The target is a PqqD family protein from Alphaproteobacteria, or possibly one domain of it. Its site is a largely hydrophobic surface of strands and an adjoining loop, and the binder was a nanobody.

Target sequence: MALSRISEVVRRPHPLEAAVGDTQVLLDAEQGLYFGLNAVAAGIWRRLEQPLRVDDLCRMLGAEYAAAPARIEEDVLAFLTRLEAQNLIEIRA

Starting nanobody: EVQLVESGGGVVQPGGSLRLSCAASGSTFGFVAMAWYRQAPGKQRELVALIINDGKTDSADSVKGRFTISRVNAKDTVYLQMNSLRPEDTALYYCYMLRLVGDPFHQYWGQGTLVTVSS

In silico complex, binder last:
Amino acid sequence: MALSRISEVVRRPHPLEAAVGDTQVLLDAEQGLYFGLNAVAAGIWRRLEQPLRVDDLCRMLGAEYAAAPARIEEDVLAFLTRLEAQNLIEIRA
Amino acid sequence: EVQLVESGGGVVQPGGSLRLSCAASGSTFGFVAMAWYRQAPGKQRELVALIINDGKTDSADSVKGRFTISRVNAKDTVYLQMNSLRPEDTALYYCYMLRLVGDPFHQYWGQGTLVTVSS
């Protein structure tokens, strides 16, 4: 399913989460994979504990960072696409 | 700088039990997780069980309820208790450690210990 700004996303519950300094590490026992999240990505991951629309997520991030809205949206969509490819989030239309 | 040494493999009958041990020597700074993987002849290596730095664990569906991973913090030793063993559990079992030190993840593997389940 194509991810867009009106998509609603939520993190899947199965990955284990470990913290090392400011980095969050997600580990998926079934796939034998690990995925490192820097501080910004970890913040996004935390916000996805509950279902959240992409445009709402971008709005929240725009209030925190002095970056252009279009750049925030581009970066968020790219990041969420990587998470979806790793089966770490669920897309709810 | 980190060495993993497994022990406890052997030959056991179906329904039997074994306990594998993995001793880690060297630095555990940046420790993320320790795990057991296994590789049967002609198969790809697969994750069996995982324990992370806060003590939470997970395991593959094929071994849930039969295998238990545990860790002794003071010794940097990880165990795999394997109960109700089946012939399909026959494999070379590897200890694994994941560390995050600086930029890249560092992976460490033991030499492997053989488990054979046969009558």

Residues are numbered sequentially along each chain, not by an antibody scheme. All structures and binding effects here are computed estimates that experiments would have to confirm. Each variant was built on the best design so far, the incumbent, and compared with it.

## Variant 1: F105H

The binder's F105, in CDR3, lay against target V25, Y34 and G36. Carrying F105H, the binder was predicted to bind less well than the starting design. No reliable pose emerged, but a smaller, more polar ring probably suited this greasy patch poorly.

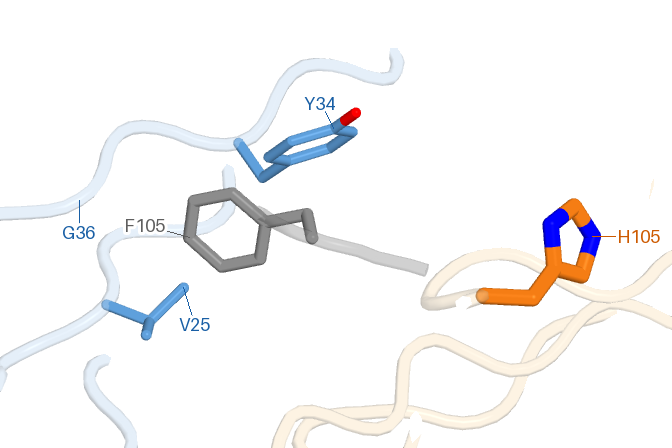
F105H laid onto the earlier pose, with the old side chain gray, the new one orange, and target V25, Y34 and G36 blue. The close-ups each come from a single predicted structure, whose polar contacts are dashed; the text counts only contacts that most of the models share.

## Variant 2: L98Y

L98, also in CDR3, rested on target Y34. Given L98Y, predicted binding dropped, and leucine stayed. The variant could not be placed with confidence; perhaps the rigid ring needed more room than was available.

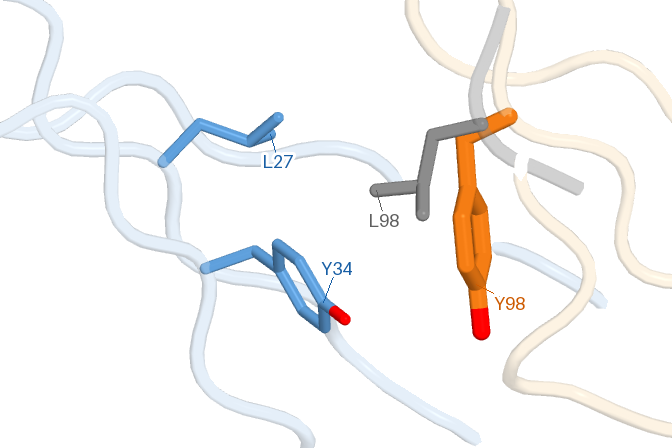
L98Y overlaid on the earlier pose, beside target L27 and Y34.

## Variant 3: A33V

A33 in CDR1 only grazed target L27. The modelled grip of the A33V variant loosened, and the swap was discarded. Its contacts were uncertain, though a branched side chain may have crowded its neighbours.

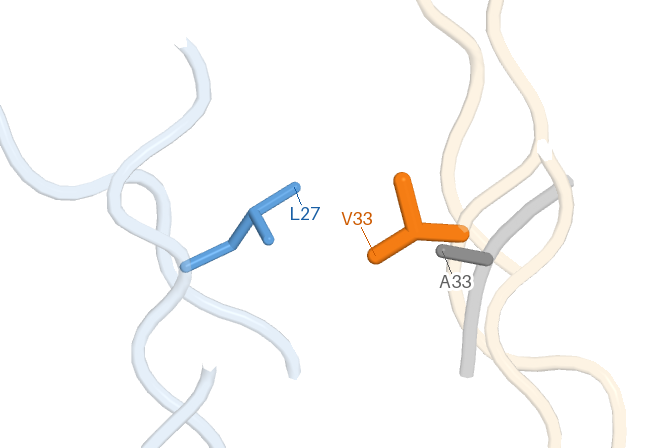
A33V beside target L27.

## Variant 4: I52V, N53L, D58I

In CDR2, I52 touched target L16 and A18, N53 hydrogen-bonded to the backbone of target A19, and D58 met target L16 and A29. With all three swaps, predicted binding was impaired, and none was kept. There was no dependable pose. Leucine's side chain cannot make that hydrogen bond, which is one possible cause among the three changes.

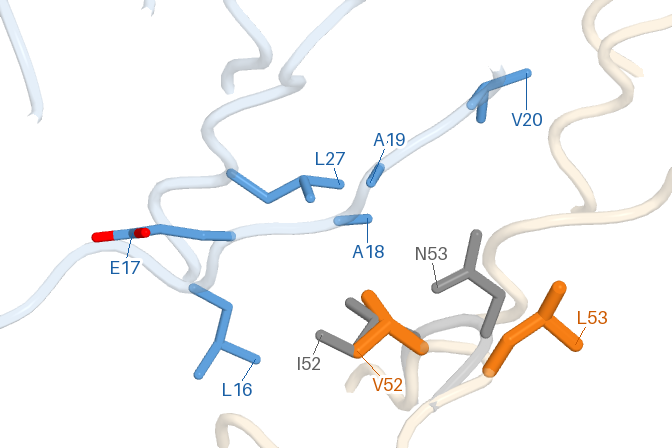
I52V and N53L on the earlier pose, near target L16, A18 and A19.

## Variant 5: G30W

G30 in CDR1 brushed target V20. Computed binding fell with G30W, so glycine remained. No convincing complex formed in the model. Glycine allows tight spacing and unusual backbone angles, either of which tryptophan might have disturbed.

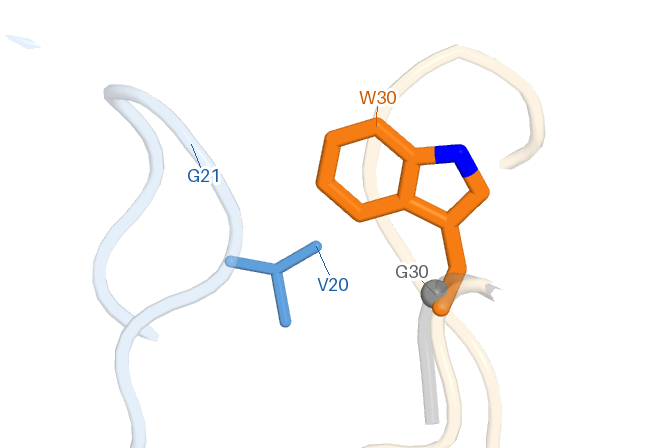
G30W on the earlier pose, near target V20 and G21.

## Variant 6: G30A, I52V, N53H, F105W

The binder's G30, I52 and N53 lined the target stretch from L16 to V20, while its F105 covered target V25, Y34 and G36. This variant's predicted hold weakened, and the incumbent stood. Without a trustworthy pose, the loss could not be assigned to any one swap.

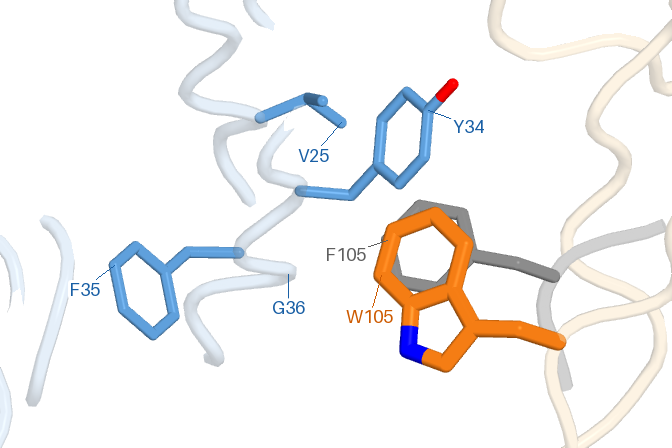
F105W with target V25, Y34, F35 and G36.

## Variant 7: Q107R

Q107 in CDR3 both hydrogen-bonded to target Y34 and leaned against it. Carrying Q107R, the binder was about unchanged in predicted binding, and glutamine was retained. Arginine made only glancing contact with that tyrosine, suggesting that the hydrogen bond was dispensable in this setting.

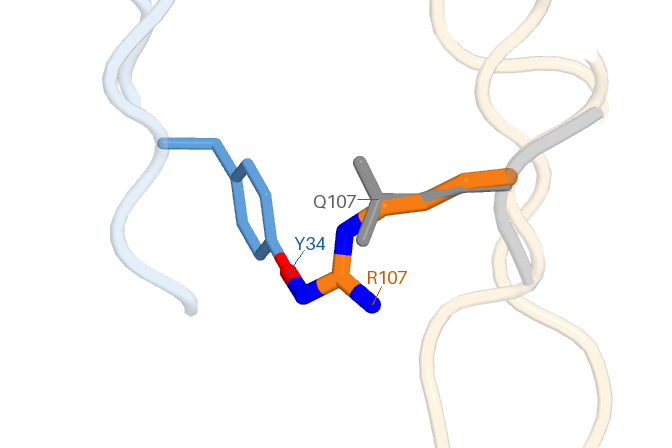
Q107R beside target Y34.

## Variant 8: G30K, I52T, N53G, Y96R

The binder's G30 and Y96 lightly touched target V20 and Y34, respectively, while its I52 and N53 engaged target L16, A18 and A19. Given these swaps, modelled binding declined, and they were set aside. The pose was unresolved. Added charge near hydrophobic residues and reduced CDR2 contact were both plausible causes.

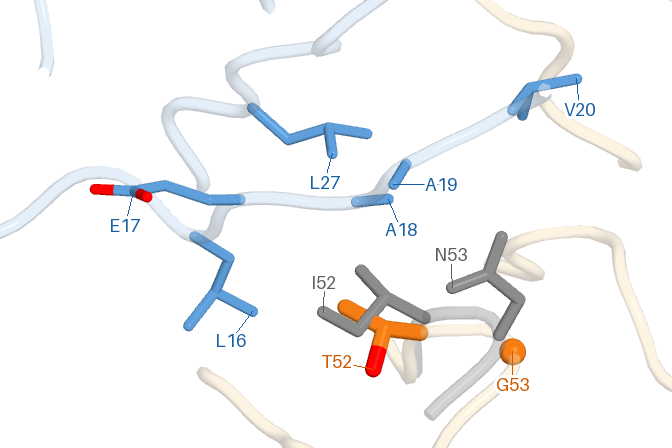
I52T and N53G on the earlier pose, near target L16, A18 and A19.

## Variant 9: G30Y

The binder's G30 sat just within reach of target V20. The computed grip of the G30Y variant slackened, leaving the incumbent in place. As with tryptophan, no firm pose appeared, consistent with a loop position ill suited to large rings.

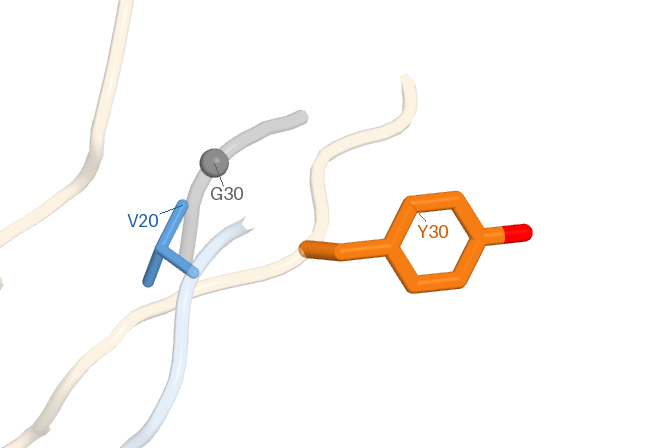
G30Y on the earlier pose, beside target V20.

## Variant 10: I52L, D58N, L98M

The binder's I52 and D58 together covered target L16, A18 and A29, and its L98 met target Y34. With these swaps, the binder was expected to bind more weakly, so they were dropped. Its placement was uncertain. Even conservative changes alter shape or charge, which may have spoiled the fit.

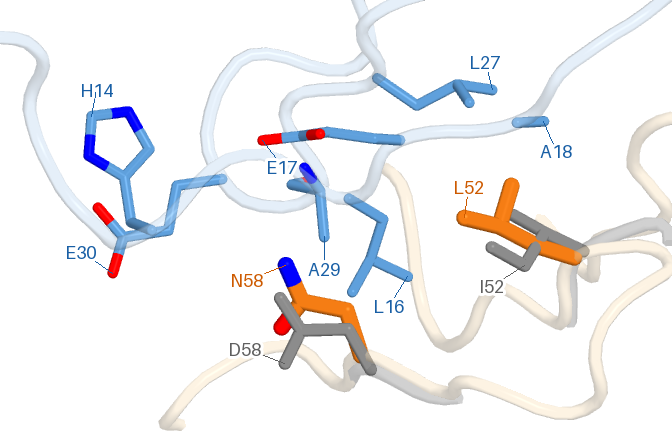
I52L and D58N on the earlier pose, near target L16, A18 and A29.

## Variant 11: F31L

F31 in CDR1 made only slight contact with target V20. Given F31L, predicted binding rose, and this variant became the incumbent. Leucine touched that valine just as lightly, and the binder's L50 lost its contact with target L16. These contacts did not explain the gain.

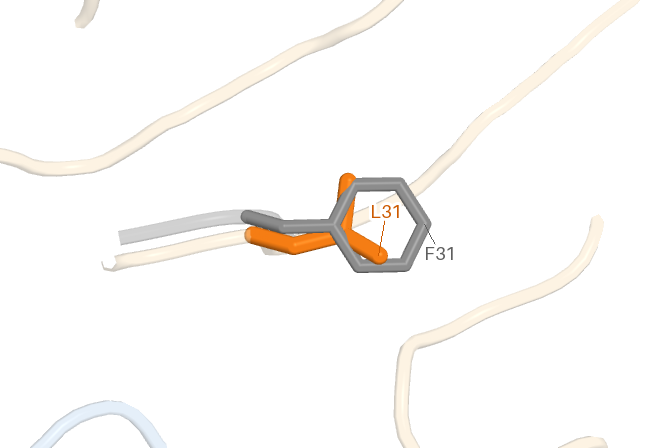
F31L, with no target residue close enough to draw.

## Variant 12: I52L

The binder's I52 nestled against target L16 and A18. The modelled grip of the I52L variant loosened greatly, and isoleucine stayed. No credible pose remained. Since these side chains have the same size but branch differently, shape probably mattered here beyond hydrophobicity.

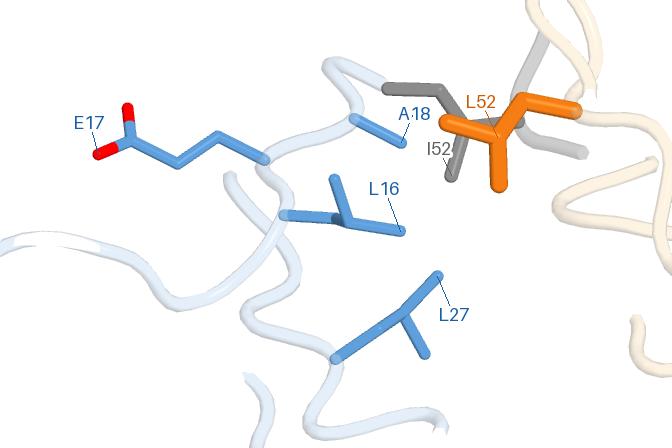
I52L with target L16, E17, A18 and L27.

## Variant 13: G30L, N53E, L98A, L100I

The binder's G30 skimmed target V20, and its N53 bonded to the backbone of target A19. In CDR3, L98 met target Y34, and L100 met target V20 and T23. Carrying all four swaps, the binder was severely impaired in predicted binding and was discarded. With no clear pose, a lost hydrogen bond or a cavity left by alanine could only be suspected.

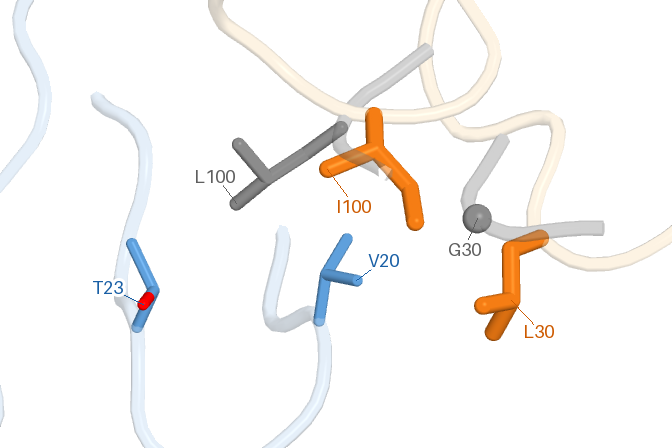
L100I and G30L on the earlier pose, near target V20 and T23.

## Variant 14: V32T

V32 in CDR1 pressed against target V25 and L27. Given V32T, computed binding dropped sharply, and valine was kept. The model gave no reliable arrangement. Threonine nearly matches valine in shape, so the likely cost was burying a hydroxyl against hydrocarbon side chains that cannot hydrogen-bond to it.

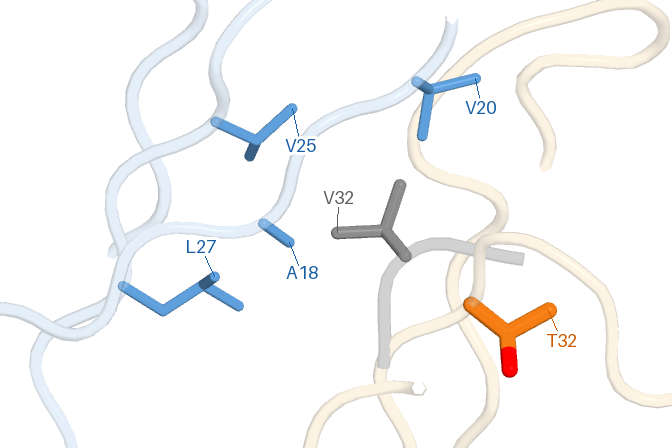
V32T on the earlier pose, among target A18, V20, V25 and L27.

## Variant 15: K56L, Y96W, F105W

The binder's K56 and Y96 grazed target L16 and Y34, respectively, and its F105 sat on target V25, Y34 and G36. This variant's predicted hold was far weaker, and the incumbent remained. Its contacts could not be established. Tryptophan may have been too bulky at position 105, although F105W was never tested alone.

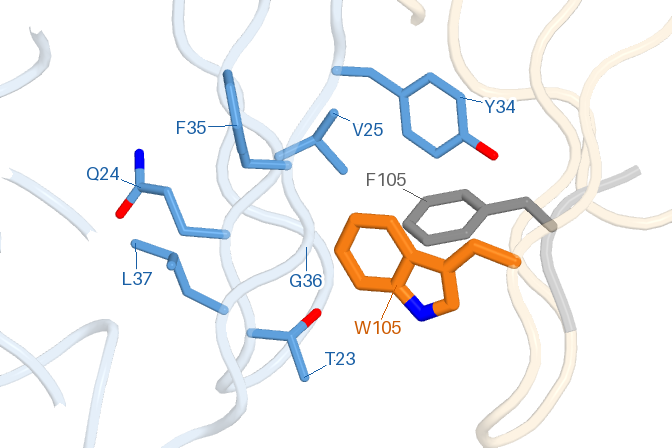
F105W amid target residues including V25, Y34, F35 and G36.

## Variant 16: I52F, L98V, F105R

The binder's I52 lay on target L16 and A18, its L98 on target Y34, and its F105 on target V25, Y34 and G36. With these swaps, modelled binding was much poorer, and none went forward. No settled pose was found. Resizing two hydrophobic contacts and charging a third probably disrupted packing.

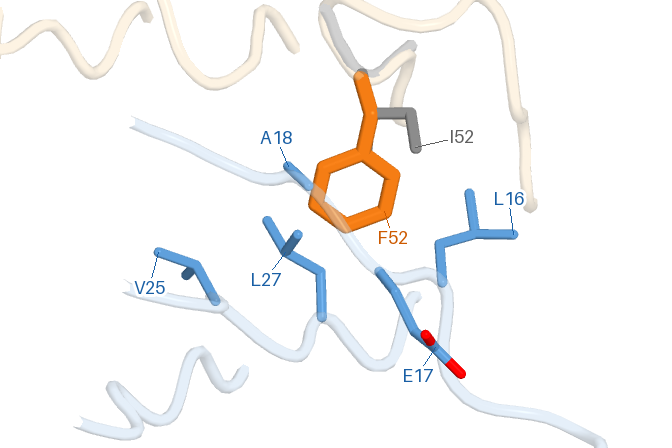
I52F on the earlier pose, near target L16, A18 and L27.

## Variant 17: P104E

P104 in CDR3 had no lasting contact with the target. Given P104E, predicted binding increased, and the swap joined F31L in the incumbent. Glutamate made no consistent contact either, and the binder's L47 lost a contact with target G32. Removing proline may have let the loop settle differently, but the contacts offered no explanation.

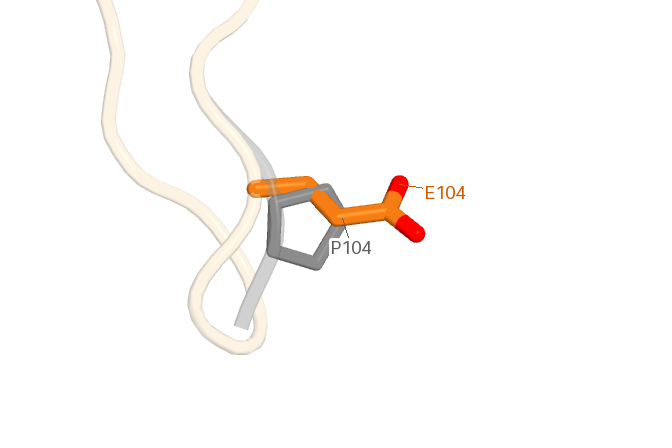
P104E, with no target residue near enough to show.

## Variant 18: D54N, D58Y, L100Y

The binder's D54 brushed target E17, its D58 met target L16 and A29, and its L100 touched target V20 and T23. The computed grip tightened, and all three swaps entered the incumbent.

The binder's Y100 now lay across target T23, V25 and G36, its Y58 kept the contact with target A29, and its N54 still brushed target E17. Binder I52 also gained target L27, and binder F105 gained target F35. Broader aromatic packing or less negative charge near the target's glutamates may have helped, but no swap was isolated.

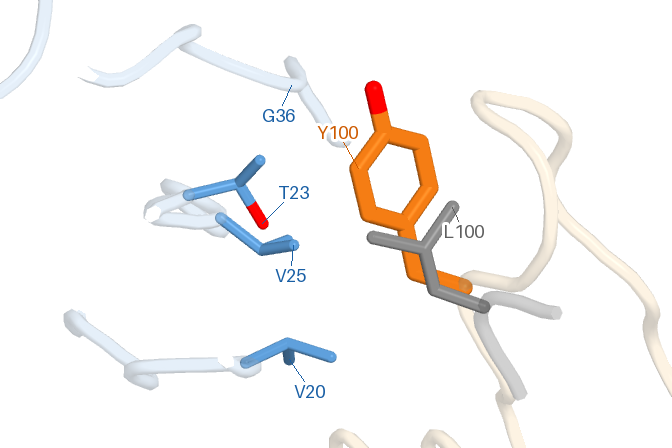
L100Y with target V20, T23, V25 and G36.

## Variant 19: K56T, D103G, H106Y, Q107E

The binder's K56, D103 and H106 had no persistent target contacts in the incumbent, while its Q107 hydrogen-bonded to target Y34. Carrying these swaps, the binder improved in predicted binding and became the incumbent. Its E107 kept the hydrogen bond and also rested against the tyrosine, its T56 grazed target L16, and its G103 and Y106 made no regular contact. A closer fit around target Y34 may have contributed, though the credit belonged to the set.

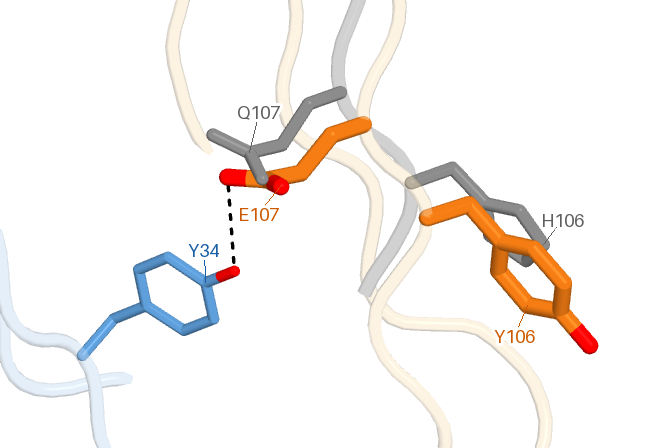
Q107E and H106Y, with target Y34.

## The resulting design

The best design combined F31L, D54N, K56T, D58Y, L100Y, D103G, P104E, H106Y and Q107E. It was predicted to bind far better than the start, with moderate confidence in the modelled interface.

Final nanobody: EVQLVESGGGVVQPGGSLRLSCAASGSTFGLVAMAWYRQAPGKQRELVALIINNGTTYSADSVKGRFTISRVNAKDTVYLQMNSLRPEDTALYYCYMLRYVGGEFYEYWGQGTLVTVSS

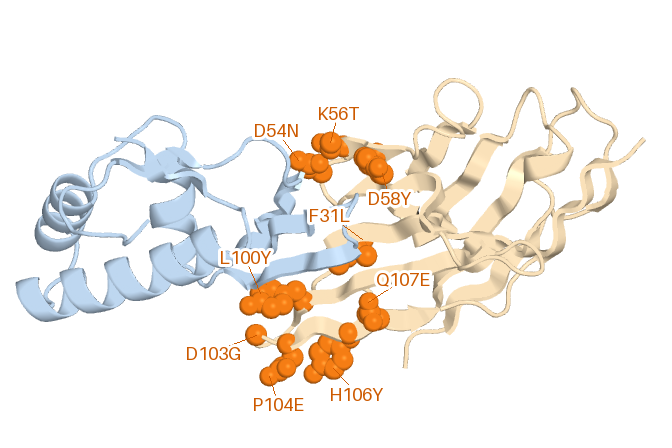
The whole final complex, with the target pale blue, the binder pale orange, and side chains that differ from the start as orange spheres.

The predictions favored a closely fitted hydrophobic core on the binder: V32 against target V25 and L27, I52 against target L16, L98 against target Y34, and F105 across target V25 and Y34 through G36. Around it, they favored a design with Y58 on target A29 and E30 and Y100 on target V25 and G36, two tyrosines that arrived together. Hydrogen bonds ran from binder N53 to the backbone of target A19 and from binder E107 to target Y34, although position 107 had also tolerated arginine. Leucine at binder position 31 and glutamate at 104 were each preferred despite little or no direct contact.

The predictions argued against added polarity at binder positions 32 and 105, altered branching at 52, extra bulk at 33 and 98, and large rings at 30. They favored keeping the core's shape and hydrophobic character while varying the residues around it.